Q: How does a nanobody grip a surface where aspartates and exposed backbone lie right beside tryptophan, proline and other greasy side chains? That is the problem at this site on the beta subunit of an aromatic-ring-hydroxylating dioxygenase from Pseudomonadota.

The target: MSVTAAIPQEVRNAVADLLAEYGMALDQDRLEDWASLFTDDCDYRVISRENEEQNLPNVMIWCDNRAMLLDRIESYRHVNEYNLHWDRHVIGLPRHFGQVDGLWHVEASYSAFQTDLEGATRLFSVGRYRMGLLMVSGIARIRSAVVVADTGLIPTLLATPL

The starting nanobody: QVQLVESGGGLVQAGGSLRLSCAASGSISSKNIAGWYRQAPGKQRELVAAISPNGKTLYADSVKGRFTISRDNAKNTVYLQMNSLKPGDTAVYYCNLINQGFHGNIYYWGQGTQVTVSS

A: It has to supply hydrogen bonds for the polar groups while covering the nonpolar ones. Every structure and effect here is computed, and none comes from a binding measurement. Numbering runs sequentially along each chain, not by an antibody scheme.

At the start, the binder's CDR2 meets the target's Asp43, Trp62 and Asp64, CDR1 reaches Asp71, and CDR3 hydrogen-bonds to the backbone of a target strand. Each set of replacements is made in the best design so far and compared with it.

Q: True or false: arginine in place of Lys56, with tyrosine in place of Phe102, would boost the binder's affinity.

A: False; predicted affinity stays about level. Arginine keeps the salt bridge to the target's Asp43 and adds contact with Trp62, but gives up lysine's contacts with Asp64. Tyrosine touches the target's Ser75 as well as Val79. The starting design stays.

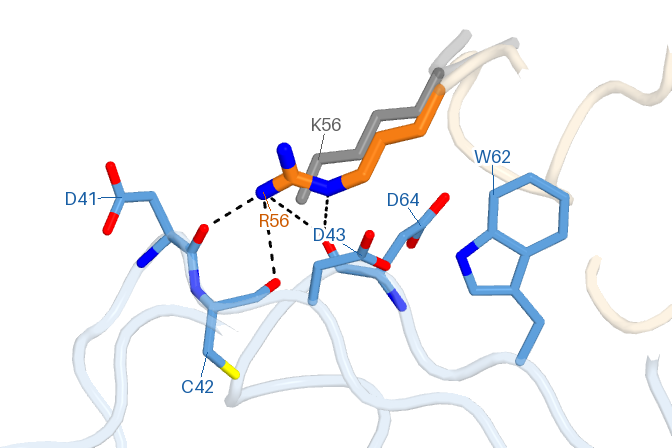
Arginine in place of Lys56 near the target's Asp43, Trp62 and Asp64, with the old side chain gray, the new one orange and target residues blue. Dashes in these pictures mark polar contacts in a single prediction; the text goes by what most predictions agree on, which may be fewer bonds.

Q: What is your best estimate for tyrosine in place of Lys31 and valine in place of Ile51: is binding strengthened, weakened or preserved?

A: Weakened, by this estimate, and no reliable pose emerges. Lys31 forms a salt bridge with the target's Asp71, which neutral tyrosine cannot replace. Ile51 only grazes the target's Trp62, so the lost charge is the likelier cause.

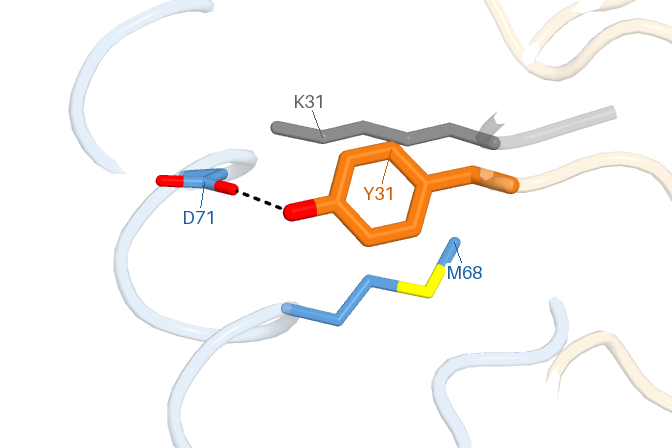
Tyrosine in place of Lys31, with the target's Met68 and Asp71.

Q: I'm thinking about tyrosine in place of Phe102 and tryptophan in place of Tyr107. Worth it?

A: Probably, yes; a gain in binding is predicted. Tyr107 has no consistent contact, whereas the larger tryptophan lies against the target's Pro57 and Asn58. The ring at 102 shifts from the target's Val79 to Ser75. Covering more surface with tryptophan may be what helps, though neither replacement is tested alone. Both carry forward.

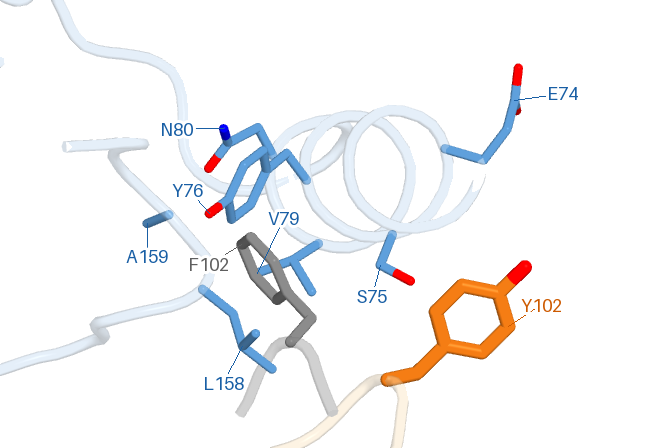
Tyrosine in place of Phe102, near the target's Ser75, Tyr76 and Val79.

Q: True or false: glycine in place of Ala50 and valine in place of Ile98 would raise affinity.

A: False; predicted affinity goes down, and the pose becomes uncertain. The original residues only brush the target's Trp62 and Val59, respectively, so the contacts explain little. Trimming both may loosen the support beneath the binding loops.

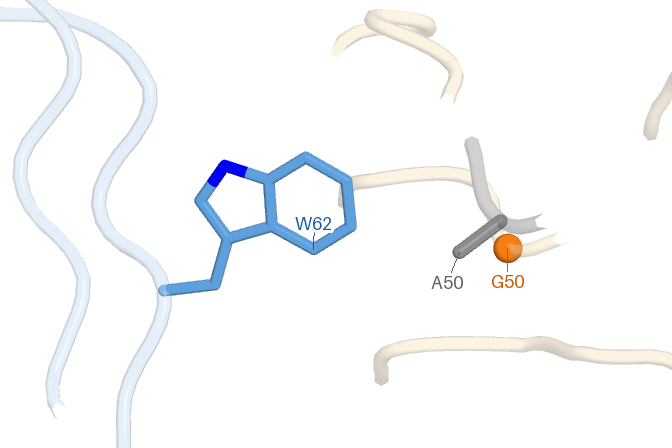
Glycine in place of Ala50, beside the target's Trp62.

Q: Would you estimate that arginine in place of Ile51 and isoleucine in place of Ser52 strengthen, weaken or preserve binding?

A: Weaken it greatly, by this estimate, with no dependable pose. Ser52 sits against the target's Trp62 and hydrogen-bonds to Asp64, and isoleucine brings bulk without a hydroxyl. Position 51 hardly meets the target, but a charge there could disturb the nanobody's own packing.

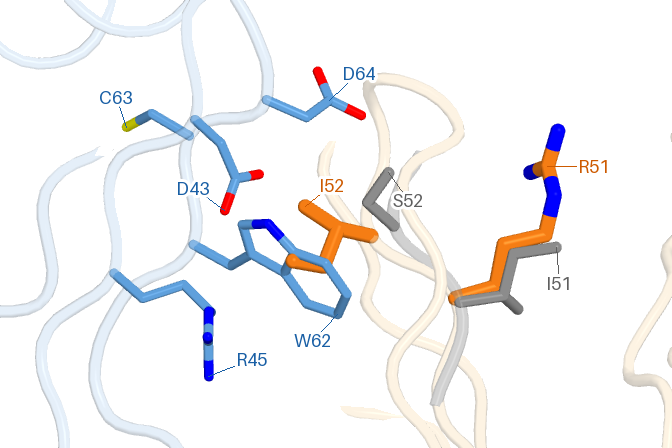
Isoleucine in place of Ser52 and arginine in place of Ile51, overlaid on the earlier pose near the target's Trp62 and Asp64.

Q: Is it worth putting leucine in place of Ser52 and isoleucine in place of Trp107?

A: Probably not; binding is predicted to fall steeply, and the binder finds no convincing placement. Leucine cannot make serine's hydrogen bond to the target's Asp64, and isoleucine lacks the broad ring that covers its Pro57 and Asn58. Either loss could matter.

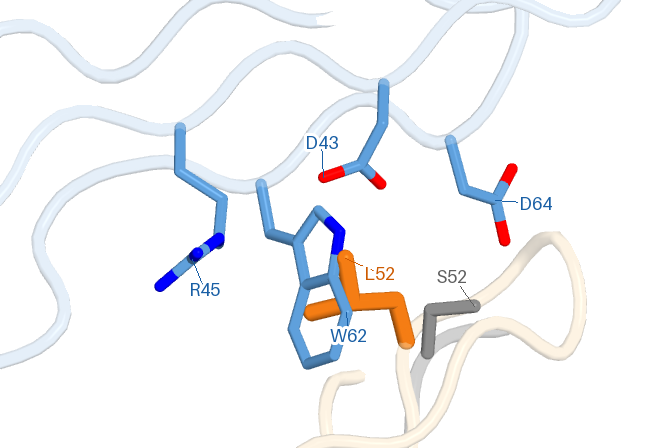
Leucine in place of Ser52, overlaid on the earlier pose near the target's Trp62 and Asp64.

Q: True or false: tyrosine in place of Asn54 and threonine in place of Asn105 would improve affinity.

A: False; predicted affinity drops sharply, without a trustworthy pose. Asn54 hydrogen-bonds to the target's Asp64 through both backbone and side chain, while Asn105 bonds to the backbone of its Met60. A large ring may not suit the CDR2 turn, and threonine may be too short for its partner.

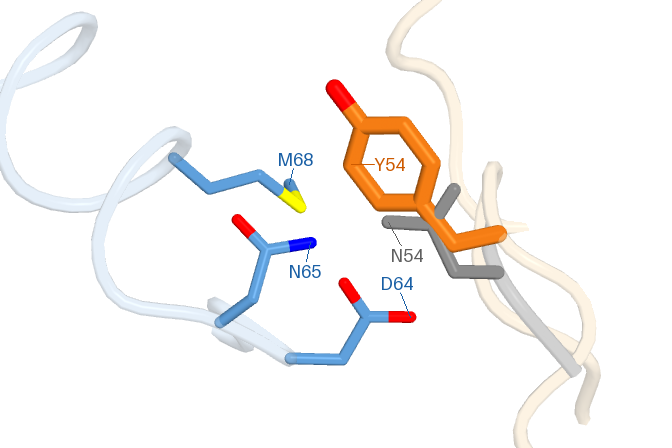
Tyrosine in place of Asn54, with the target's Asp64, Asn65 and Met68.

Q: And your estimate for tyrosine in place of Asn54 with arginine in place of Gly55: stronger, weaker or unchanged?

A: Much weaker, by this estimate, again with no settled pose. Gly55 lies at the edge of contact with the target's Asp64, so a positive charge might seem attractive. But asparagine and glycine readily adopt backbone angles that other residues resist, and replacing both may distort the turn.

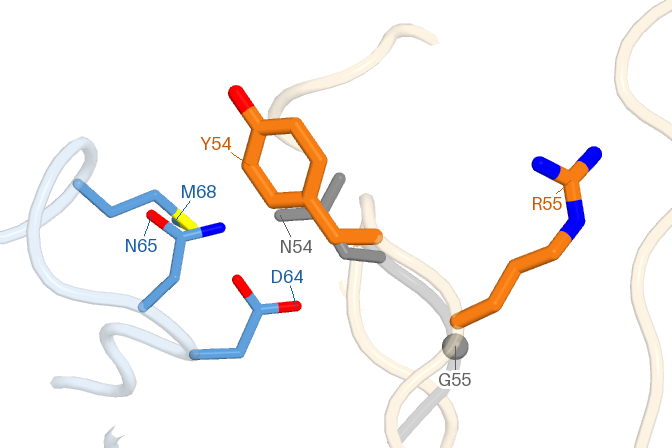
Tyrosine in place of Asn54 and arginine in place of Gly55, near the target's Asp64 and Asn65.

Q: I'm considering phenylalanine in place of Ser52 and methionine in place of Gly101. Worth it?

A: Probably not; a large loss of binding is expected, and the pose is unresolved. Phenylalanine removes the hydroxyl that bonds to the target's Asp64 and may crowd Trp62. Gly101 just skims the target's Arg72 and Leu158, where methionine might also lack room.

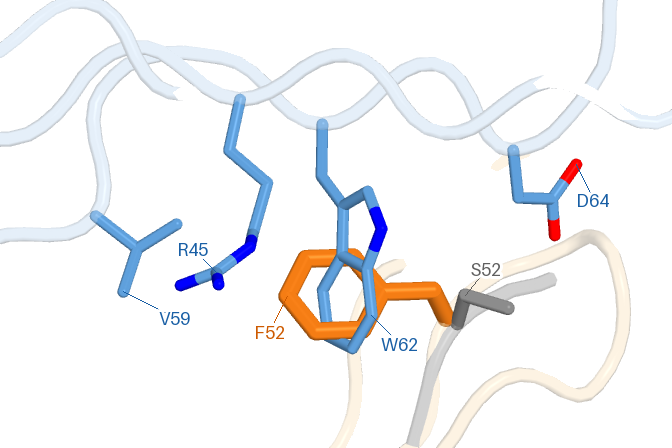
Phenylalanine in place of Ser52, overlaid on the earlier pose near the target's Trp62 and Asp64.

Q: True or false: glycine in place of Asn54 and arginine in place of Lys56 would boost affinity.

A: True, predicted affinity goes up. Glycine gives up asparagine's side-chain contacts with the target's Asp64 but keeps the backbone hydrogen bond. Arginine retains lysine's bonds to the backbone of the target's Asp41, Cys42 and Asp64, and adds contact with Trp62. The binder's Leu58 loses touch with the target's Arg45. Arginine brings no clear gain in its earlier pairing, so the benefit may depend on the combination. Both replacements are kept.

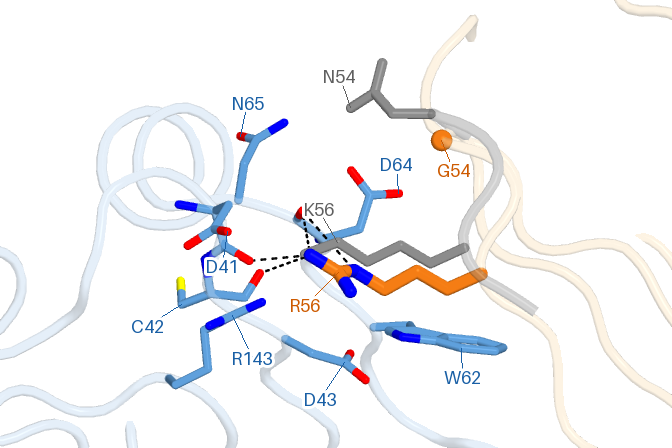
Arginine in place of Lys56 and glycine in place of Asn54, with the target's Asp41, Cys42, Asp43, Trp62 and Asp64.

Q: By your best estimate, does aspartate in place of Asn99 strengthen, weaken or preserve binding?

A: Strengthens it, by this estimate. Neither residue makes a lasting contact with the target, although the binder's Leu58 regains the target's Arg45. An indirect effect on the shape of CDR3 is possible, but the contacts do not establish a cause. Asp99 joins the best design so far.

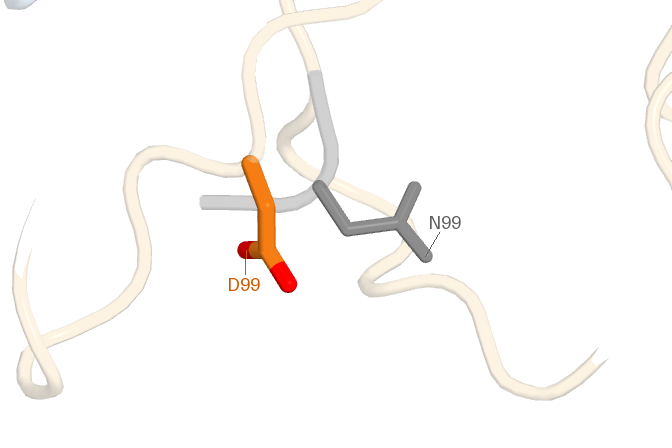
Aspartate in place of Asn99, with no target residue near enough to draw.

Q: What about alanine in place of Gly54 and phenylalanine in place of Tyr102? Worth it?

A: Probably not; predicted binding falls a long way, with no credible pose. Tyr102 rests against the target's Ser75 and Val79, but the starting design accommodates phenylalanine there. Suspicion therefore leans toward alanine, which may strain a turn that suits glycine or asparagine and disrupt its backbone bond to the target's Asp64.

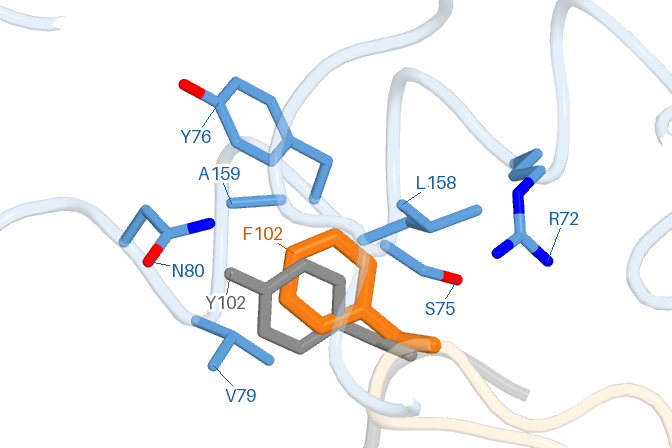
Phenylalanine in place of Tyr102, near the target's Ser75, Tyr76 and Val79.

Q: True or false: tyrosine in place of Arg56 would increase affinity.

A: False; predicted affinity plunges, and no pose is well supported. This lone replacement removes a salt bridge to the target's Asp43 and hydrogen bonds to the backbone of Asp41, Cys42 and Asp64. Tyrosine has one hydroxyl and no positive charge, so it presumably cannot serve that cluster of oxygens.

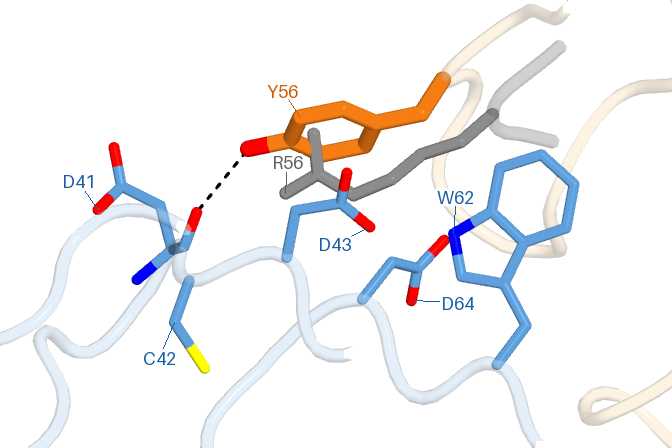
Tyrosine in place of Arg56, with the target's Asp41, Cys42, Asp43, Trp62 and Asp64.

Q: Could you estimate whether glutamate in place of Ser52 and tyrosine in place of Gly104 strengthen, weaken or preserve binding?

A: They weaken it severely, by this estimate, leaving the placement in doubt. Glutamate would put a negative charge beside the target's Asp64, where serine offers a hydrogen bond. Gly104 is only just in reach of the target's Thr156, and a ring there may crowd it or reshape CDR3.

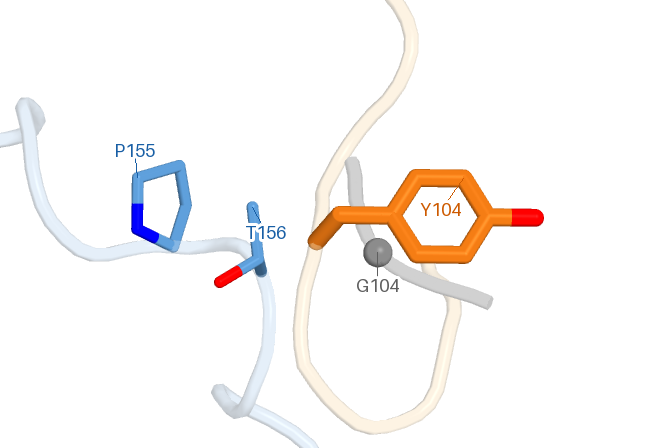
Tyrosine in place of Gly104, overlaid on the earlier pose beside the target's Pro155 and Thr156.

Q: I'm weighing lysine in place of Gln100 and glutamate in place of Gly104. Worth it?

A: Probably not; a steep fall in binding is predicted, with no reliable pose. Gln100 lies along the target's Ile61 and Trp62 and hydrogen-bonds to the Trp62 backbone. Lysine would bring a charge to that largely nonpolar spot, while glutamate takes away glycine's flexibility near the target's Thr156. Their effects cannot be separated.

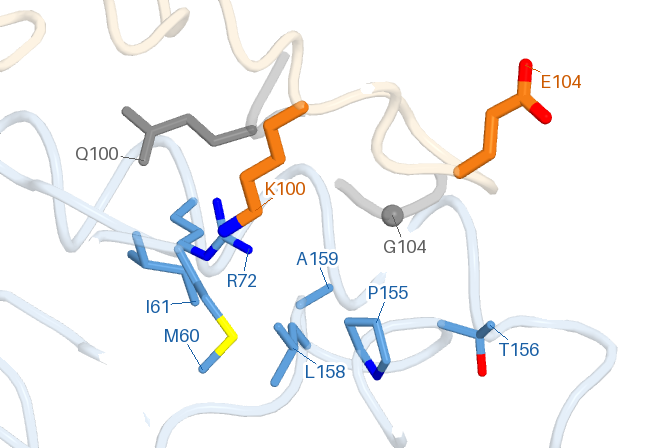
Lysine in place of Gln100 and glutamate in place of Gly104, overlaid on the earlier pose near the target's Met60, Ile61 and Thr156.

Q: True or false: leucine in place of Asn96 would boost affinity.

A: False; predicted affinity stays about level. Both side chains rest against the target's Pro57, suggesting that similar size matters more here than polarity. The binder's Gln100 loses contact with the target's Ile61, and Asn96 stays.

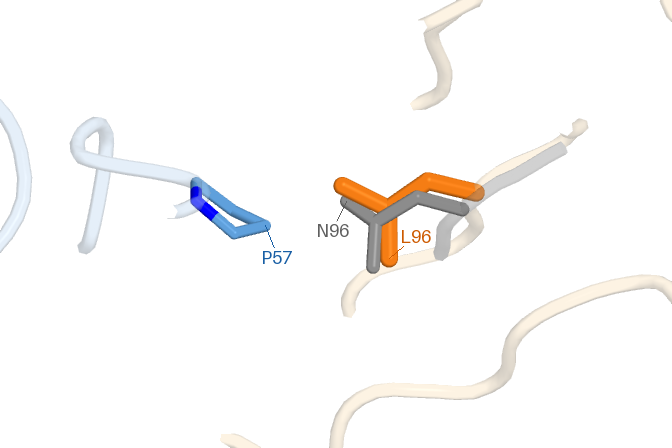
Leucine in place of Asn96, beside the target's Pro57.

Q: Your best estimate for glycine in place of Ser52 and arginine in place of Tyr102: do they strengthen, weaken or preserve binding?

A: They weaken it greatly, by this estimate, although a pose does form. Glycine loses serine's hydrogen bond and only grazes the target's Trp62 and Asp64. Arginine leaves the target's Ser75 and Val79 to bond with His78. The binder's Gly55 and Arg56 gain backbone bonds to Asp64, but contacts with the target's Asn55, Val59 and Ile61 are lost. New hydrogen bonds apparently do not make up for the altered fit.

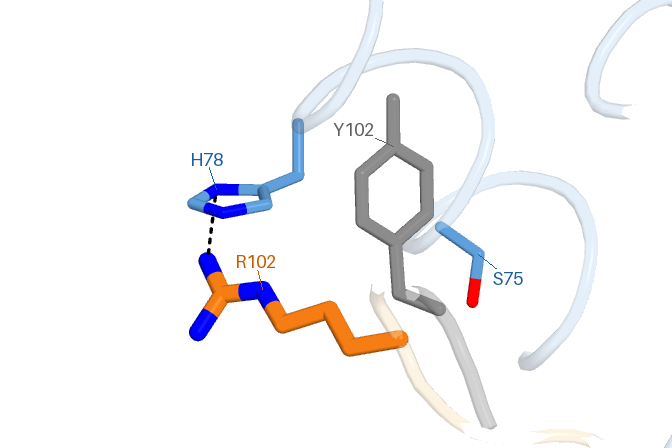
Arginine in place of Tyr102 near the target's Ser75 and His78, with the old binder overlaid on the new pose.

Q: Is isoleucine in place of Arg56 worth it?

A: Probably not; predicted binding is far weaker, and the pose is uncertain. Isoleucine might still touch the target's Trp62, but it can neither pair with Asp43 nor donate side-chain hydrogen bonds to the nearby backbone. As with tyrosine, the likely problem is losing a long, positively charged donor.

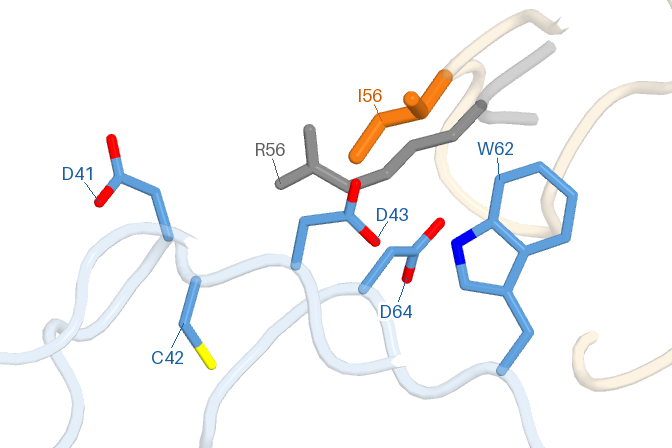
Isoleucine in place of Arg56, with the target's Asp41, Cys42, Asp43, Trp62 and Asp64.

Q: Which design is best overall?

A: The one carrying Gly54, Arg56, Asp99, Tyr102 and Trp107. It is predicted to bind far better than the start, though its interface is modelled with only moderate confidence.

Its sequence: QVQLVESGGGLVQAGGSLRLSCAASGSISSKNIAGWYRQAPGKQRELVAAISPGGRTLYADSVKGRFTISRDNAKNTVYLQMNSLKPGDTAVYYCNLIDQGYHGNIWYWGQGTQVTVSS

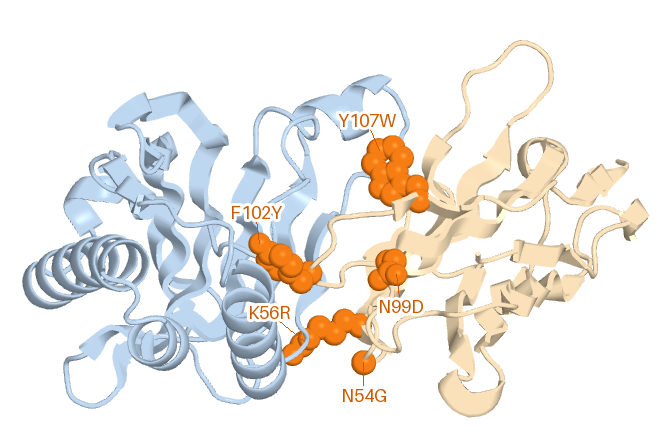
The final complex, with the target pale blue, the binder pale orange and side chains that differ from the start as orange spheres.

Q: So what does this target want from a binder?

A: The predictions favor a compact CDR2 against the target's Asp43, Trp62 and Asp64: a small hydroxyl at binder position 52, glycine or asparagine at 54, and arginine or lysine at 56. Lys31 supplies another positive charge for the target's Asp71.

In CDR3, they favor the neutral amides of Gln100 and Asn105 against the target's strand backbone, an aromatic ring at 102 by its Ser75 and Val79, and tryptophan at 107, which ends up against its Asn51 and Leu56. Aspartate at 99 helps without a steady contact.

The clearest thing to avoid is tyrosine or isoleucine at 56. The predictions also discourage replacing Ser52, enlarging the turn at 54 and 55, or filling the glycine positions 101 and 104, though those lessons come from paired replacements and are less certain.